# An antibody Fv against a bacterial plasmid stabilization protein

## The starting interface

The starting design was an antibody Fv that straddled a helix, a turn and the start of the next helix on a bacterial plasmid stabilization protein.

Target: MRLAWQSQAKVEFVEALKYYRDQAGLDIARDFNQATMQAAQRLLDYPEMGAQTGHGARRFVLHDYPYTLVYRVMPETIIIVAVAHHSRRPGYWAGRR

Starting design: VH: DVQLKQSGPGLVQPSQSLSITCTVSGFSLTDYGVHWVRQSPGKGLEWLGVILHGDLKFYNAAFISRLTISKDNSKSQVFFKMNSLQANDTGIYYCGRAEEYGGMAYWGQGTSVTVSS VL: DIQMTQTTSSLSASLGDRVTISCRASQDIDNYLNWYQQKPDGTVKLLIYYADKLDSGVPSRFSGSGSGTDYSLTISNLEQEDIATYFCQQSVKSPFTFGGGTKLEIK

The predicted pose of the binder on its target:
Amino acid sequence: MRLAWQSQAKVEFVEALKYYRDQAGLDIARDFNQATMQAAQRLLDYPEMGAQTGHGARRFVLHDYPYTLVYRVMPETIIIVAVAHHSRRPGYWAGRR
Amino acid sequence: DVQLKQSGPGLVQPSQSLSITCTVSGFSLTDYGVHWVRQSPGKGLEWLGVILHGDLKFYNAAFISRLTISKDNSKSQVFFKMNSLQANDTGIYYCGRAEEYGGMAYWGQGTSVTVSS
Amino acid sequence: DIQMTQTTSSLSASLGDRVTISCRASQDIDNYLNWYQQKPDGTVKLLIYYADKLDSGVPSRFSGSGSGTDYSLTISNLEQEDIATYFCQQSVKSPFTFGGGTKLEIK
Repeated sequence: MRLAWQSQAKVEFVEALKYYRDQAGLDIARDFNQATMQAAQRLLDYPEMGAQTGHGARRFVLHDYPYTLVYRVMPETIIIVAVAHHSRRPGYWAGRR
Repeated sequence: DVQLKQSGPGLVQPSQSLSITCTVSGFSLTDYGVHWVRQSPGKGLEWLGVILHGDLKFYNAAFISRLTISKDNSKSQVFFKMNSLQANDTGIYYCGRAEEYGGMAYWGQGTSVTVSS
Repeated sequence: DIQMTQTTSSLSASLGDRVTISCRASQDIDNYLNWYQQKPDGTVKLLIYYADKLDSGVPSRFSGSGSGTDYSLTISNLEQEDIATYFCQQSVKSPFTFGGGTKLEIK
């Protein structure tokens, strides 16, 4: 099982890292990175653990941060389609493949 | 233009609570954190805490037992409350917005707080 | 917590002088070092961020340098308006701690 990131999800992830770096310090940005990568690894191990959220996608909430990983399960790939801040409108990512 | 305007009482009795409201304009509280700093004659500038998007907060451990920061995004307001004030809490309290790499380029006008005995 | 030390609390200099203010961190802060100017009326202005980057609108006679634990603010060609107190601050790790300040006076 392979992990892939949609390009807009990468942008969202990098923007979140910069936000925490600037507003809370480098240690918090590194913690956010670690929490995100650990969540992605759990999805590789258990692809269907996230709740279904429509448009063929599932969602997995980061408990310590106001972000959700939105992802799709393909035959051999987990695709992260969004690193969604909880203030974004529901389903804004739905057009992403 | 980015502005932070502070309001709140300036004279506080010992053991009382301090409440300051920081009203922001020119930016959204979903895009930036609001930091709190105080300046006192005995201790200089002290960073007190920050409130971020999603109500995530980090406090200076020296103040965490008596400090609460909260906000109302729709009103563009951040609320600072500190309990159990003593004479050494006398000083000027600022809210501010941090920029790239954590530099505070925008400061409120300050709230002068005197804790009388 | 990371302690920030400005060993010089007060400094006198003449107009046109070159002045250097030092700041030391208790551990490596990876250039996450900001410099602030506080005027006598109490207003605070960010001068330098990330050790050596000038904030918008700051005169080029201000410069920052250093790395690791040792940082400096330099003011070349000192002007009357530079009468102020100068603070360093680290922003690598919360709490974002400040130095004790260096008060600059002009003879």

Numbering is sequential along each chain, not by an antibody scheme. All structures and outcomes here came from computer prediction, and none was measured in an experiment.

Heavy Gly33, His35 and Ala98 hydrogen-bonded to target Gln23, and heavy Tyr101 and Gly102 to target Asp22. Heavy Leu52, His53 and Leu56 covered an aromatic patch formed by target Tyr19, Tyr20, Tyr65, Tyr67 and His85. The light chain lay over target Arg21 and the turn from Ala24 to Asp27.

## Around target Gln23 and the aromatic patch

In trial 1, heavy Gly33→Gln + Leu56→Phe + Glu99→His was predicted to diminish binding greatly. No reliable pose emerged, so the new contacts are unknown. Heavy Gly33 had bonded to target Gln23 through its backbone, and a side chain there may crowd that approach. Heavy Leu56 had rested on target Tyr20 and Tyr65, while heavy Glu99 was peripheral.

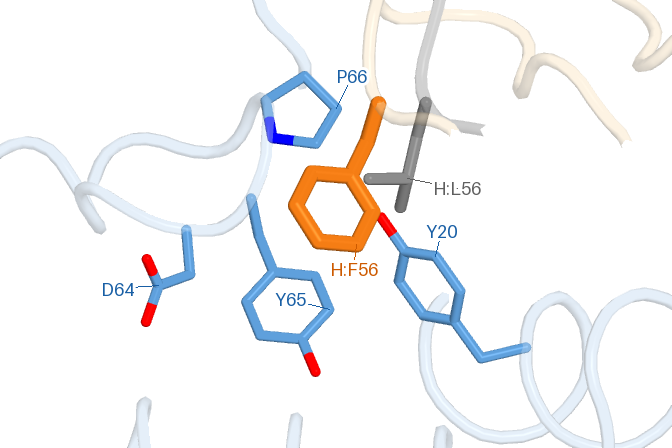
Heavy Leu56→Phe near target Tyr20 and Tyr65, with the old side chain gray, the new one orange and target residues blue. The close-ups each come from a single predicted structure, whose polar contacts are dashed; only those that persist from model to model count as bonds in the text.

Trial 2, heavy His53→Leu + Tyr101→Glu + light Phe96→Arg, was expected to reduce affinity. Heavy Leu53 still met target Tyr19 and His85 but lost Tyr20 and Tyr67, and leucine has no side-chain group for hydrogen bonding. Heavy Glu101 gave up the packing on target Arg21. Light Arg96 traded contact with target Gln23, Ala24 and Gly25 for a bond to the Asp22 backbone. Any of these losses could have mattered.

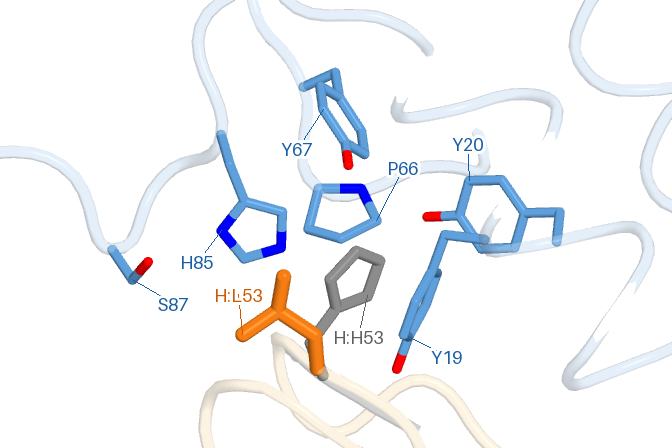
Heavy His53→Leu among target Tyr19, Tyr20, Tyr67 and His85.

For heavy His53→Asp + Ala98→Ser + light Ser94→Thr, trial 3, the predicted effect was strongly negative. The complex could not be placed with confidence. A short carboxylate may be a poor substitute for histidine among the target's rings, though heavy position 98, whose backbone had bonded to target Gln23, changed too.

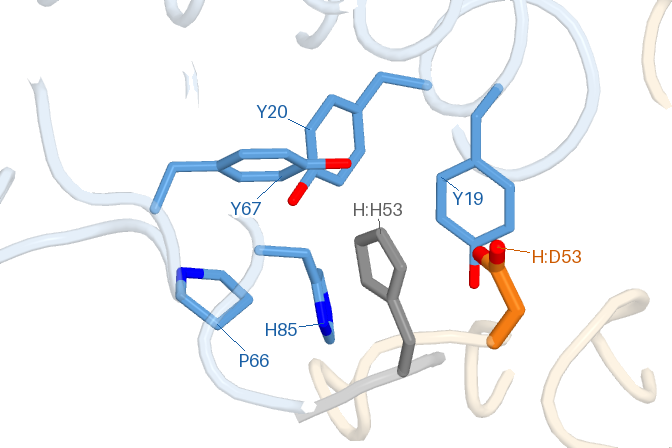
Heavy His53→Asp laid onto the earlier pose, beside target Tyr19, Tyr20, Tyr67 and His85.

Heavy Gly33→Glu + Leu52→Lys + light Tyr32→Trp, in trial 4, was expected to reduce affinity sharply. Again there was no dependable pose. Charges now sat at heavy positions that had met target Gln23, Tyr19 and Tyr20, where shedding water would probably be costly. Light position 32, formerly against target Arg21 and Leu26, also grew bulkier.

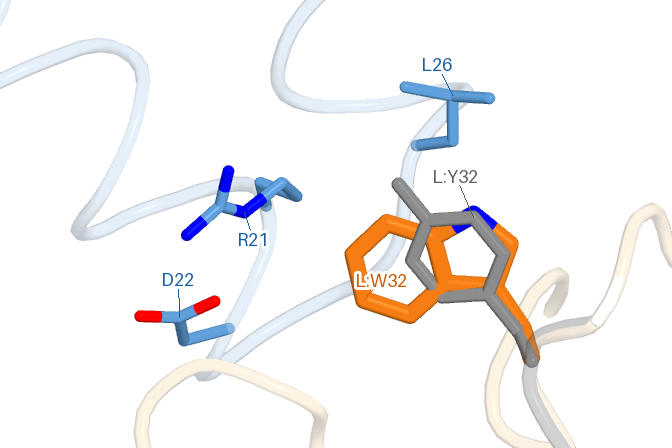
Light Tyr32→Trp laid onto the earlier pose, near target Arg21, Asp22 and Leu26.

## The edges of the site

Trial 5 combined heavy Tyr32→His + Gly54→Pro + light Ser91→Glu, with a large negative predicted effect. Residues that had only grazed the target gained contacts: heavy Pro54 packed on target Pro66, and light Glu91 made a backbone bond with target Leu26. But the pose shifted, and heavy His53 lost its packing on target Tyr19 and all its hold on Tyr20. Proline may have distorted the loop that presents it.

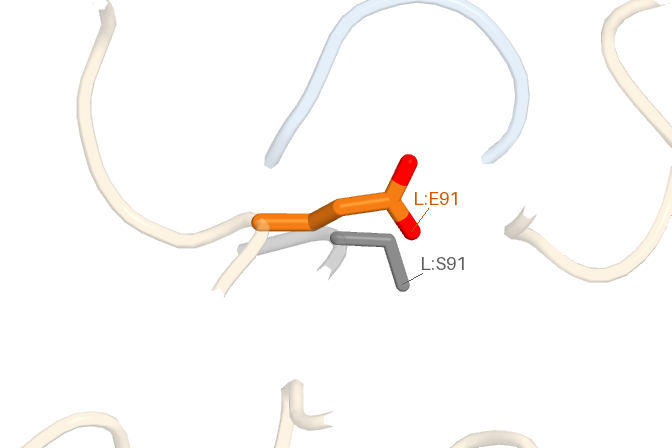
Light Ser91→Glu, with no target residue close enough to be drawn.

Heavy Tyr32→Val + Phe58→Glu + light Ser94→Thr was predicted to diminish binding in trial 6. Heavy Phe58 had covered target Ala24 and Ile28, whereas glutamate only brushed Ile28, a plausible loss of hydrophobic burial. Light Thr94 picked up target Ala24, and heavy Asp31 bonded to target Tyr19. However, heavy Ala98 lost its bond to target Gln23, and heavy Glu100 approached the like-charged target Asp22.

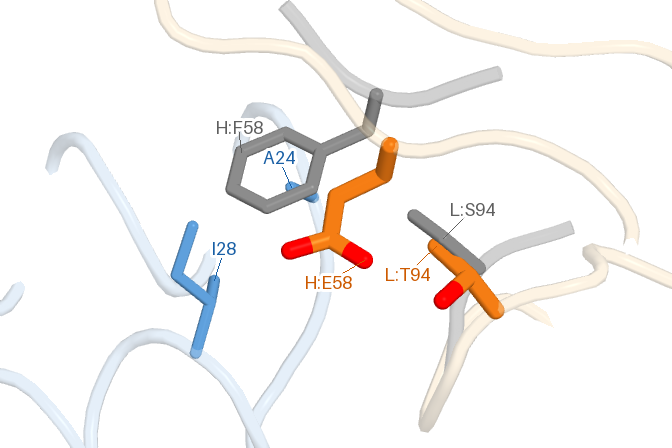
Heavy Phe58→Glu and light Ser94→Thr beside target Ala24 and Ile28.

With heavy Tyr32→Leu + Leu52→Tyr + light Lys93→His, trial 7 was expected to reduce affinity severely. The prediction settled on no trustworthy arrangement. Heavy Leu52 had fitted against target Tyr19, Tyr20 and Gln23, a space that may not suit a rigid ring. Light Lys93, which had rested on target Asp27, was also gone.

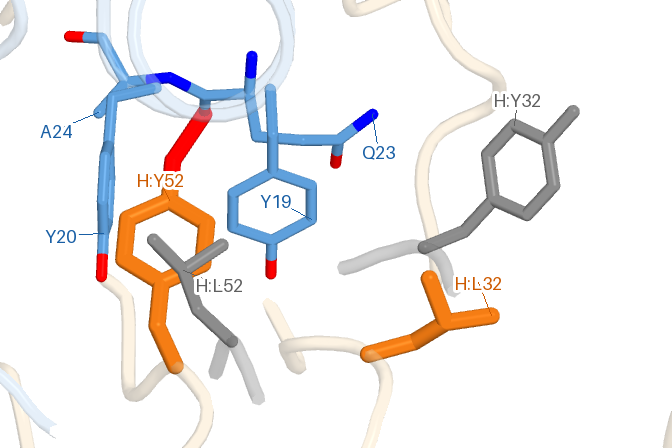
Heavy Leu52→Tyr and Tyr32→Leu near target Tyr19, Tyr20, Gln23 and Ala24.

## Heavy CDR3 and target Asp22

The predicted effect of trial 8, heavy Ala98→Gly + Glu100→Asp + light Ser94→Ala, was negative. Heavy Gly98 kept the backbone bond to target Gln23, and heavy Asp100 left an acid near target Asp22. Although light Lys93 gained a salt bridge to target Asp27, heavy Tyr101 let go of target Arg21 and Asp22, and heavy His35 lost its bond to the target Gln23 backbone. The loop may have seated less well.

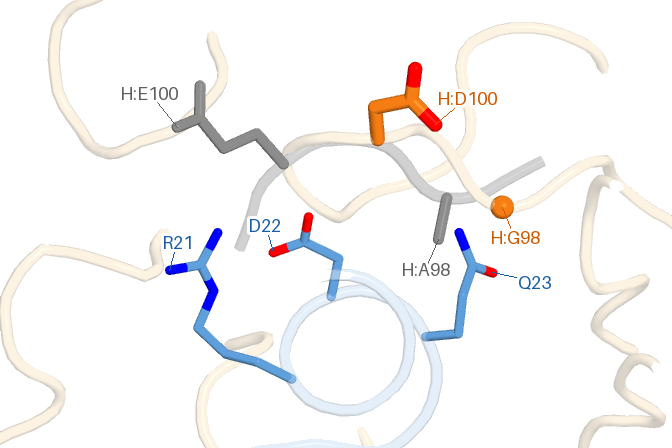
Heavy Ala98→Gly and Glu100→Asp beside target Arg21, Asp22 and Gln23.

In trial 9, heavy Glu100→Leu + Tyr101→Phe + light Asp30→Glu was predicted to boost binding. Light Asp30 had only skimmed target Leu26, while the longer glutamate formed a salt bridge with target Arg30. Heavy Leu100 still made little contact but removed a negative charge near target Asp22. Heavy Phe101 kept the packing on target Arg21 and the backbone bond to Asp22. Better charge matching is a likely explanation, though no mutation was tested alone. This design became the running best, carrying all three forward.

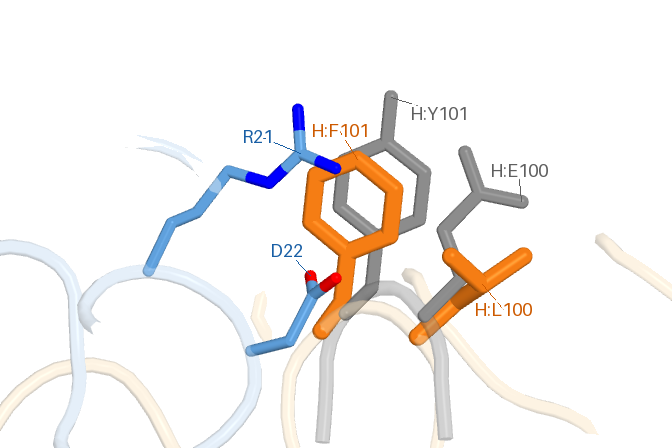
Heavy Tyr101→Phe and Glu100→Leu beside target Arg21 and Asp22.

## The heavy loops flanking target Gln23

Trial 10 introduced heavy Tyr32→Asn + His53→Leu + Gly54→Thr and was expected to reduce affinity greatly. Heavy Asn32 made no lasting contact, and heavy Leu53 again dropped target Tyr20 and Tyr67. Heavy Thr54 gained packing on target Pro66 and His85, but heavy Gly33 and His35 lost bonds to target Gln23. Those central bonds probably outweighed a gain at the rim.

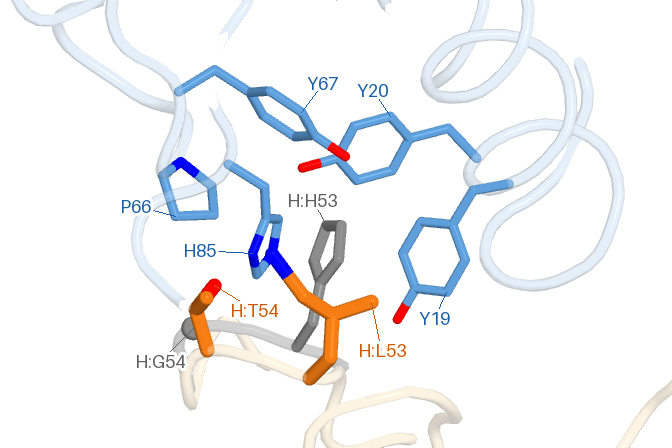
Heavy His53→Leu and Gly54→Thr among target Tyr19, Tyr20, Pro66, Tyr67 and His85.

Heavy His35→Asn + Leu52→Phe + Gly102→Pro gave trial 11 a strongly negative predicted effect. No credible pose remained to inspect. Heavy Gly102 had bonded backbone to backbone with target Asp22, and proline lacks an amide hydrogen to donate. Shortening heavy His35 and enlarging heavy Leu52 may also have disturbed the fit around target Gln23.

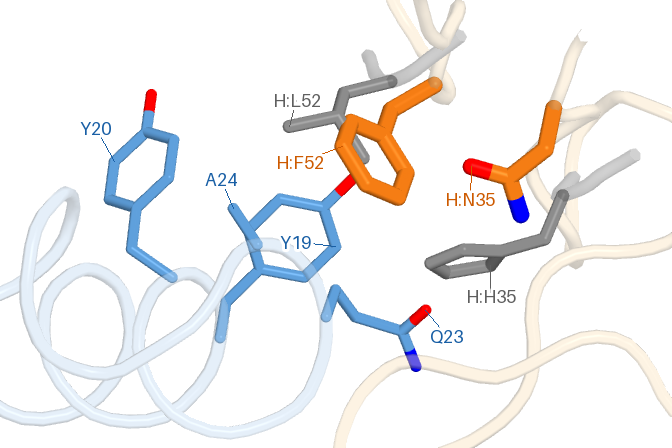
Heavy Leu52→Phe and His35→Asn near target Tyr19, Tyr20, Gln23 and Ala24.

Trial 12, heavy Gly33→Ser + Val50→Asp + Leu100→Ile, was predicted to diminish binding drastically. As with the other replacements of heavy Gly33, the pose was unresolved, suggesting little room even for serine. Heavy Asp50 could also be responsible, since it put a charge where valine had lain just beside target Gln23.

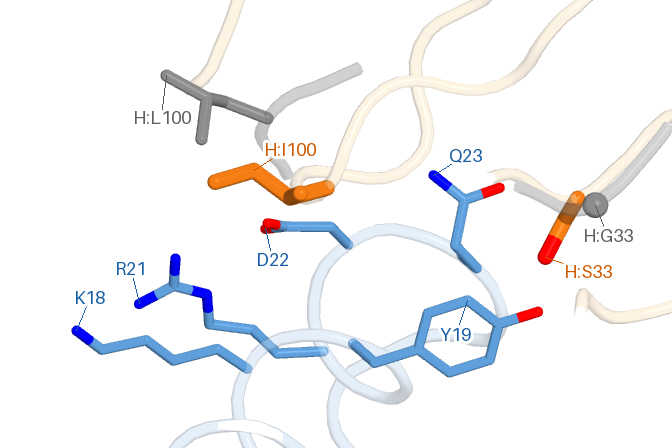
Heavy Leu100→Ile and Gly33→Ser laid onto the earlier pose, near target Tyr19, Arg21, Asp22 and Gln23.

## The light chain's side and heavy CDR2

For trial 13, heavy Leu100→Pro + light Tyr32→Phe + Ser91→Asp, the predicted effect was large and negative. Without a firm pose, contacts could not explain it. Proline may have strained the heavy loop beside target Asp22, and an acid at light position 91, near target Gly25 and Leu26, had also appeared in trial 5.

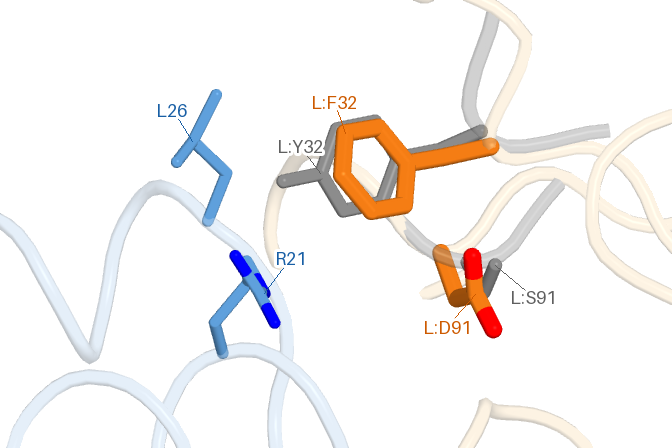
Light Tyr32→Phe and Ser91→Asp near target Arg21 and Leu26.

Heavy Leu52→Tyr + Leu56→Phe + light Glu30→Thr, trial 14, was expected to reduce affinity steeply. Heavy Tyr52 kept leucine's partners and added target Ala24 and Ile28, so touching more residues did not ensure a better design. Heavy Phe56 swapped target Tyr20 for Asp64, and light Thr30 lost the salt bridge to target Arg30. That loss and an awkward fit of the rings are both possible causes.

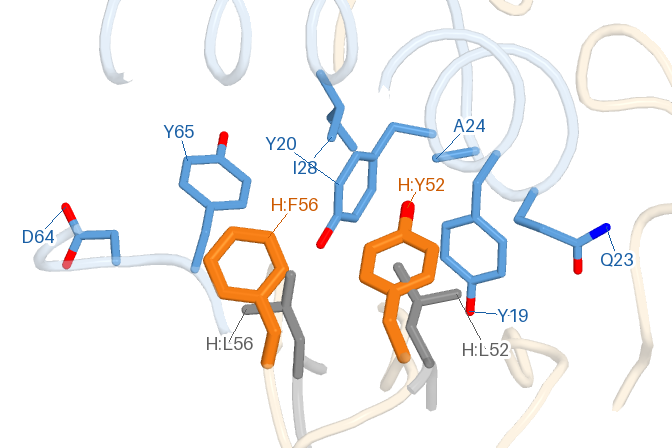
Heavy Leu52→Tyr and Leu56→Phe among target Tyr19, Tyr20, Gln23, Ala24, Ile28, Asp64 and Tyr65.

In trial 15, heavy Leu56→Ser + Leu100→Ala + light Phe96→Leu left predicted binding essentially unchanged. Heavy Ser56 withdrew from target Tyr20 and Tyr65, and light Leu96 no longer packed on target Ala24 and Gly25. New contacts may have compensated: heavy Ala98 pressed on target Gln23, while light Glu30 and Ser91 engaged target Leu26. The mutations were not kept.

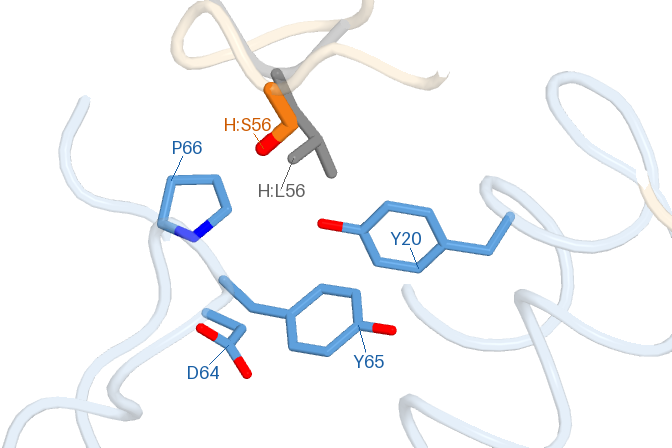
Heavy Leu56→Ser near target Tyr20, Asp64, Tyr65 and Pro66.

## The target helix from Tyr19 to Gln23

The predicted effect of heavy Tyr32→Trp + Ala98→Val + light Tyr32→Asp, trial 16, was neutral. Heavy Trp32 stayed peripheral, and heavy Val98 added packing on target Gln23 while keeping its backbone bond. Light Asp32 gave up the ring's packing on target Arg21 and Leu26. Gain and loss may have cancelled, and the running best stood.

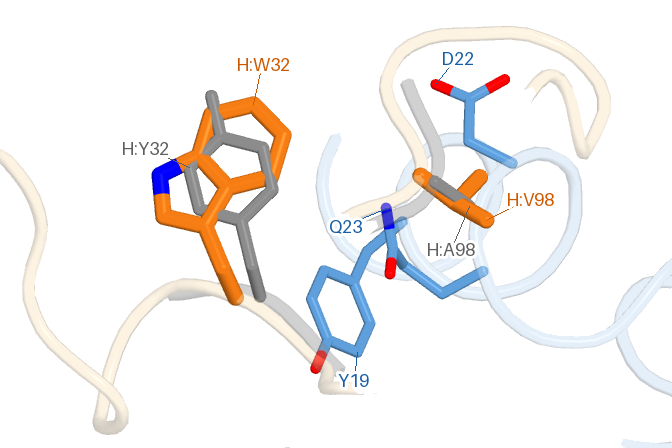
Heavy Ala98→Val and Tyr32→Trp near target Tyr19, Asp22 and Gln23.

Trial 17, heavy His53→Arg + Glu99→Gly + light Ser94→Thr, was expected to enhance affinity. Heavy Arg53 lost target Tyr20 and the hydrogen bond to His85, but kept its backbone bond to Tyr19, packed on Tyr19 and His85, and hydrogen-bonded to Tyr67. Heavy Gly99 replaced an acid near target Asp22 and gained a backbone bond to Gln23. The loop seemed to settle closer, with heavy Ala98 and Leu100 now packing on target Gln23 and Asp22. Light Thr94 only brushed target Ile28. The three shared the credit and were carried forward.

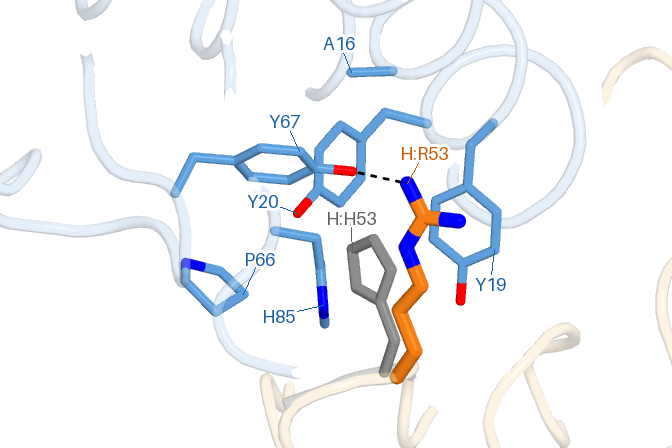
Heavy His53→Arg among target Tyr19, Tyr20, Tyr67 and His85.

## The whole interface

Trial 17 gave the best design overall, with a confidently modelled interface and predicted binding far above the start. It carried heavy His53→Arg + Glu99→Gly + Glu100→Leu + Tyr101→Phe + light Asp30→Glu + Ser94→Thr.

Final design: VH: DVQLKQSGPGLVQPSQSLSITCTVSGFSLTDYGVHWVRQSPGKGLEWLGVILRGDLKFYNAAFISRLTISKDNSKSQVFFKMNSLQANDTGIYYCGRAGLFGGMAYWGQGTSVTVSS VL: DIQMTQTTSSLSASLGDRVTISCRASQDIENYLNWYQQKPDGTVKLLIYYADKLDSGVPSRFSGSGSGTDYSLTISNLEQEDIATYFCQQSVKTPFTFGGGTKLEIK

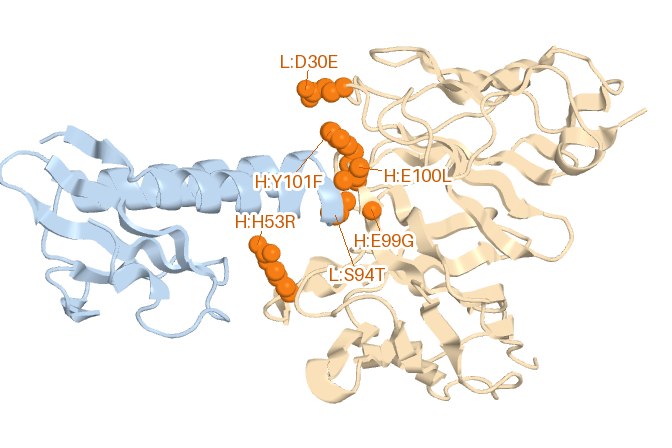
The final complex, with the target pale blue, the binder pale orange and side chains that differ from the start as orange spheres.

Because mutations always came in groups, the preferences at individual positions remain inferences. The predictions favored close hydrogen bonding to target Gln23 and Asp22, supplied by glycine at heavy 33, 99 and 102, histidine at heavy 35, a small nonpolar residue at heavy 98 and the backbone of heavy 101. Heavy 100 did best uncharged, as leucine or alanine, and heavy 101 with a ring against target Arg21.

At the aromatic patch, they favored leucine at heavy 52 and a hydrogen-bonding side chain able to reach target Tyr67, arginine or histidine, at heavy 53. Heavy Phe58 covered target Ile28. On the light chain, Glu30 paired with target Arg30, while the backbones of Ser91 and Val92 held target Leu26. Heavy 56 and light 32 and 96 tolerated some smaller residues.

The predictions argued against replacing heavy Gly33 or Gly54, rings at heavy 52 or 56, and prolines in the heavy contact loops. They also disfavored acids in heavy CDR3 near target Asp22, at heavy 53 or 58, and at light 91.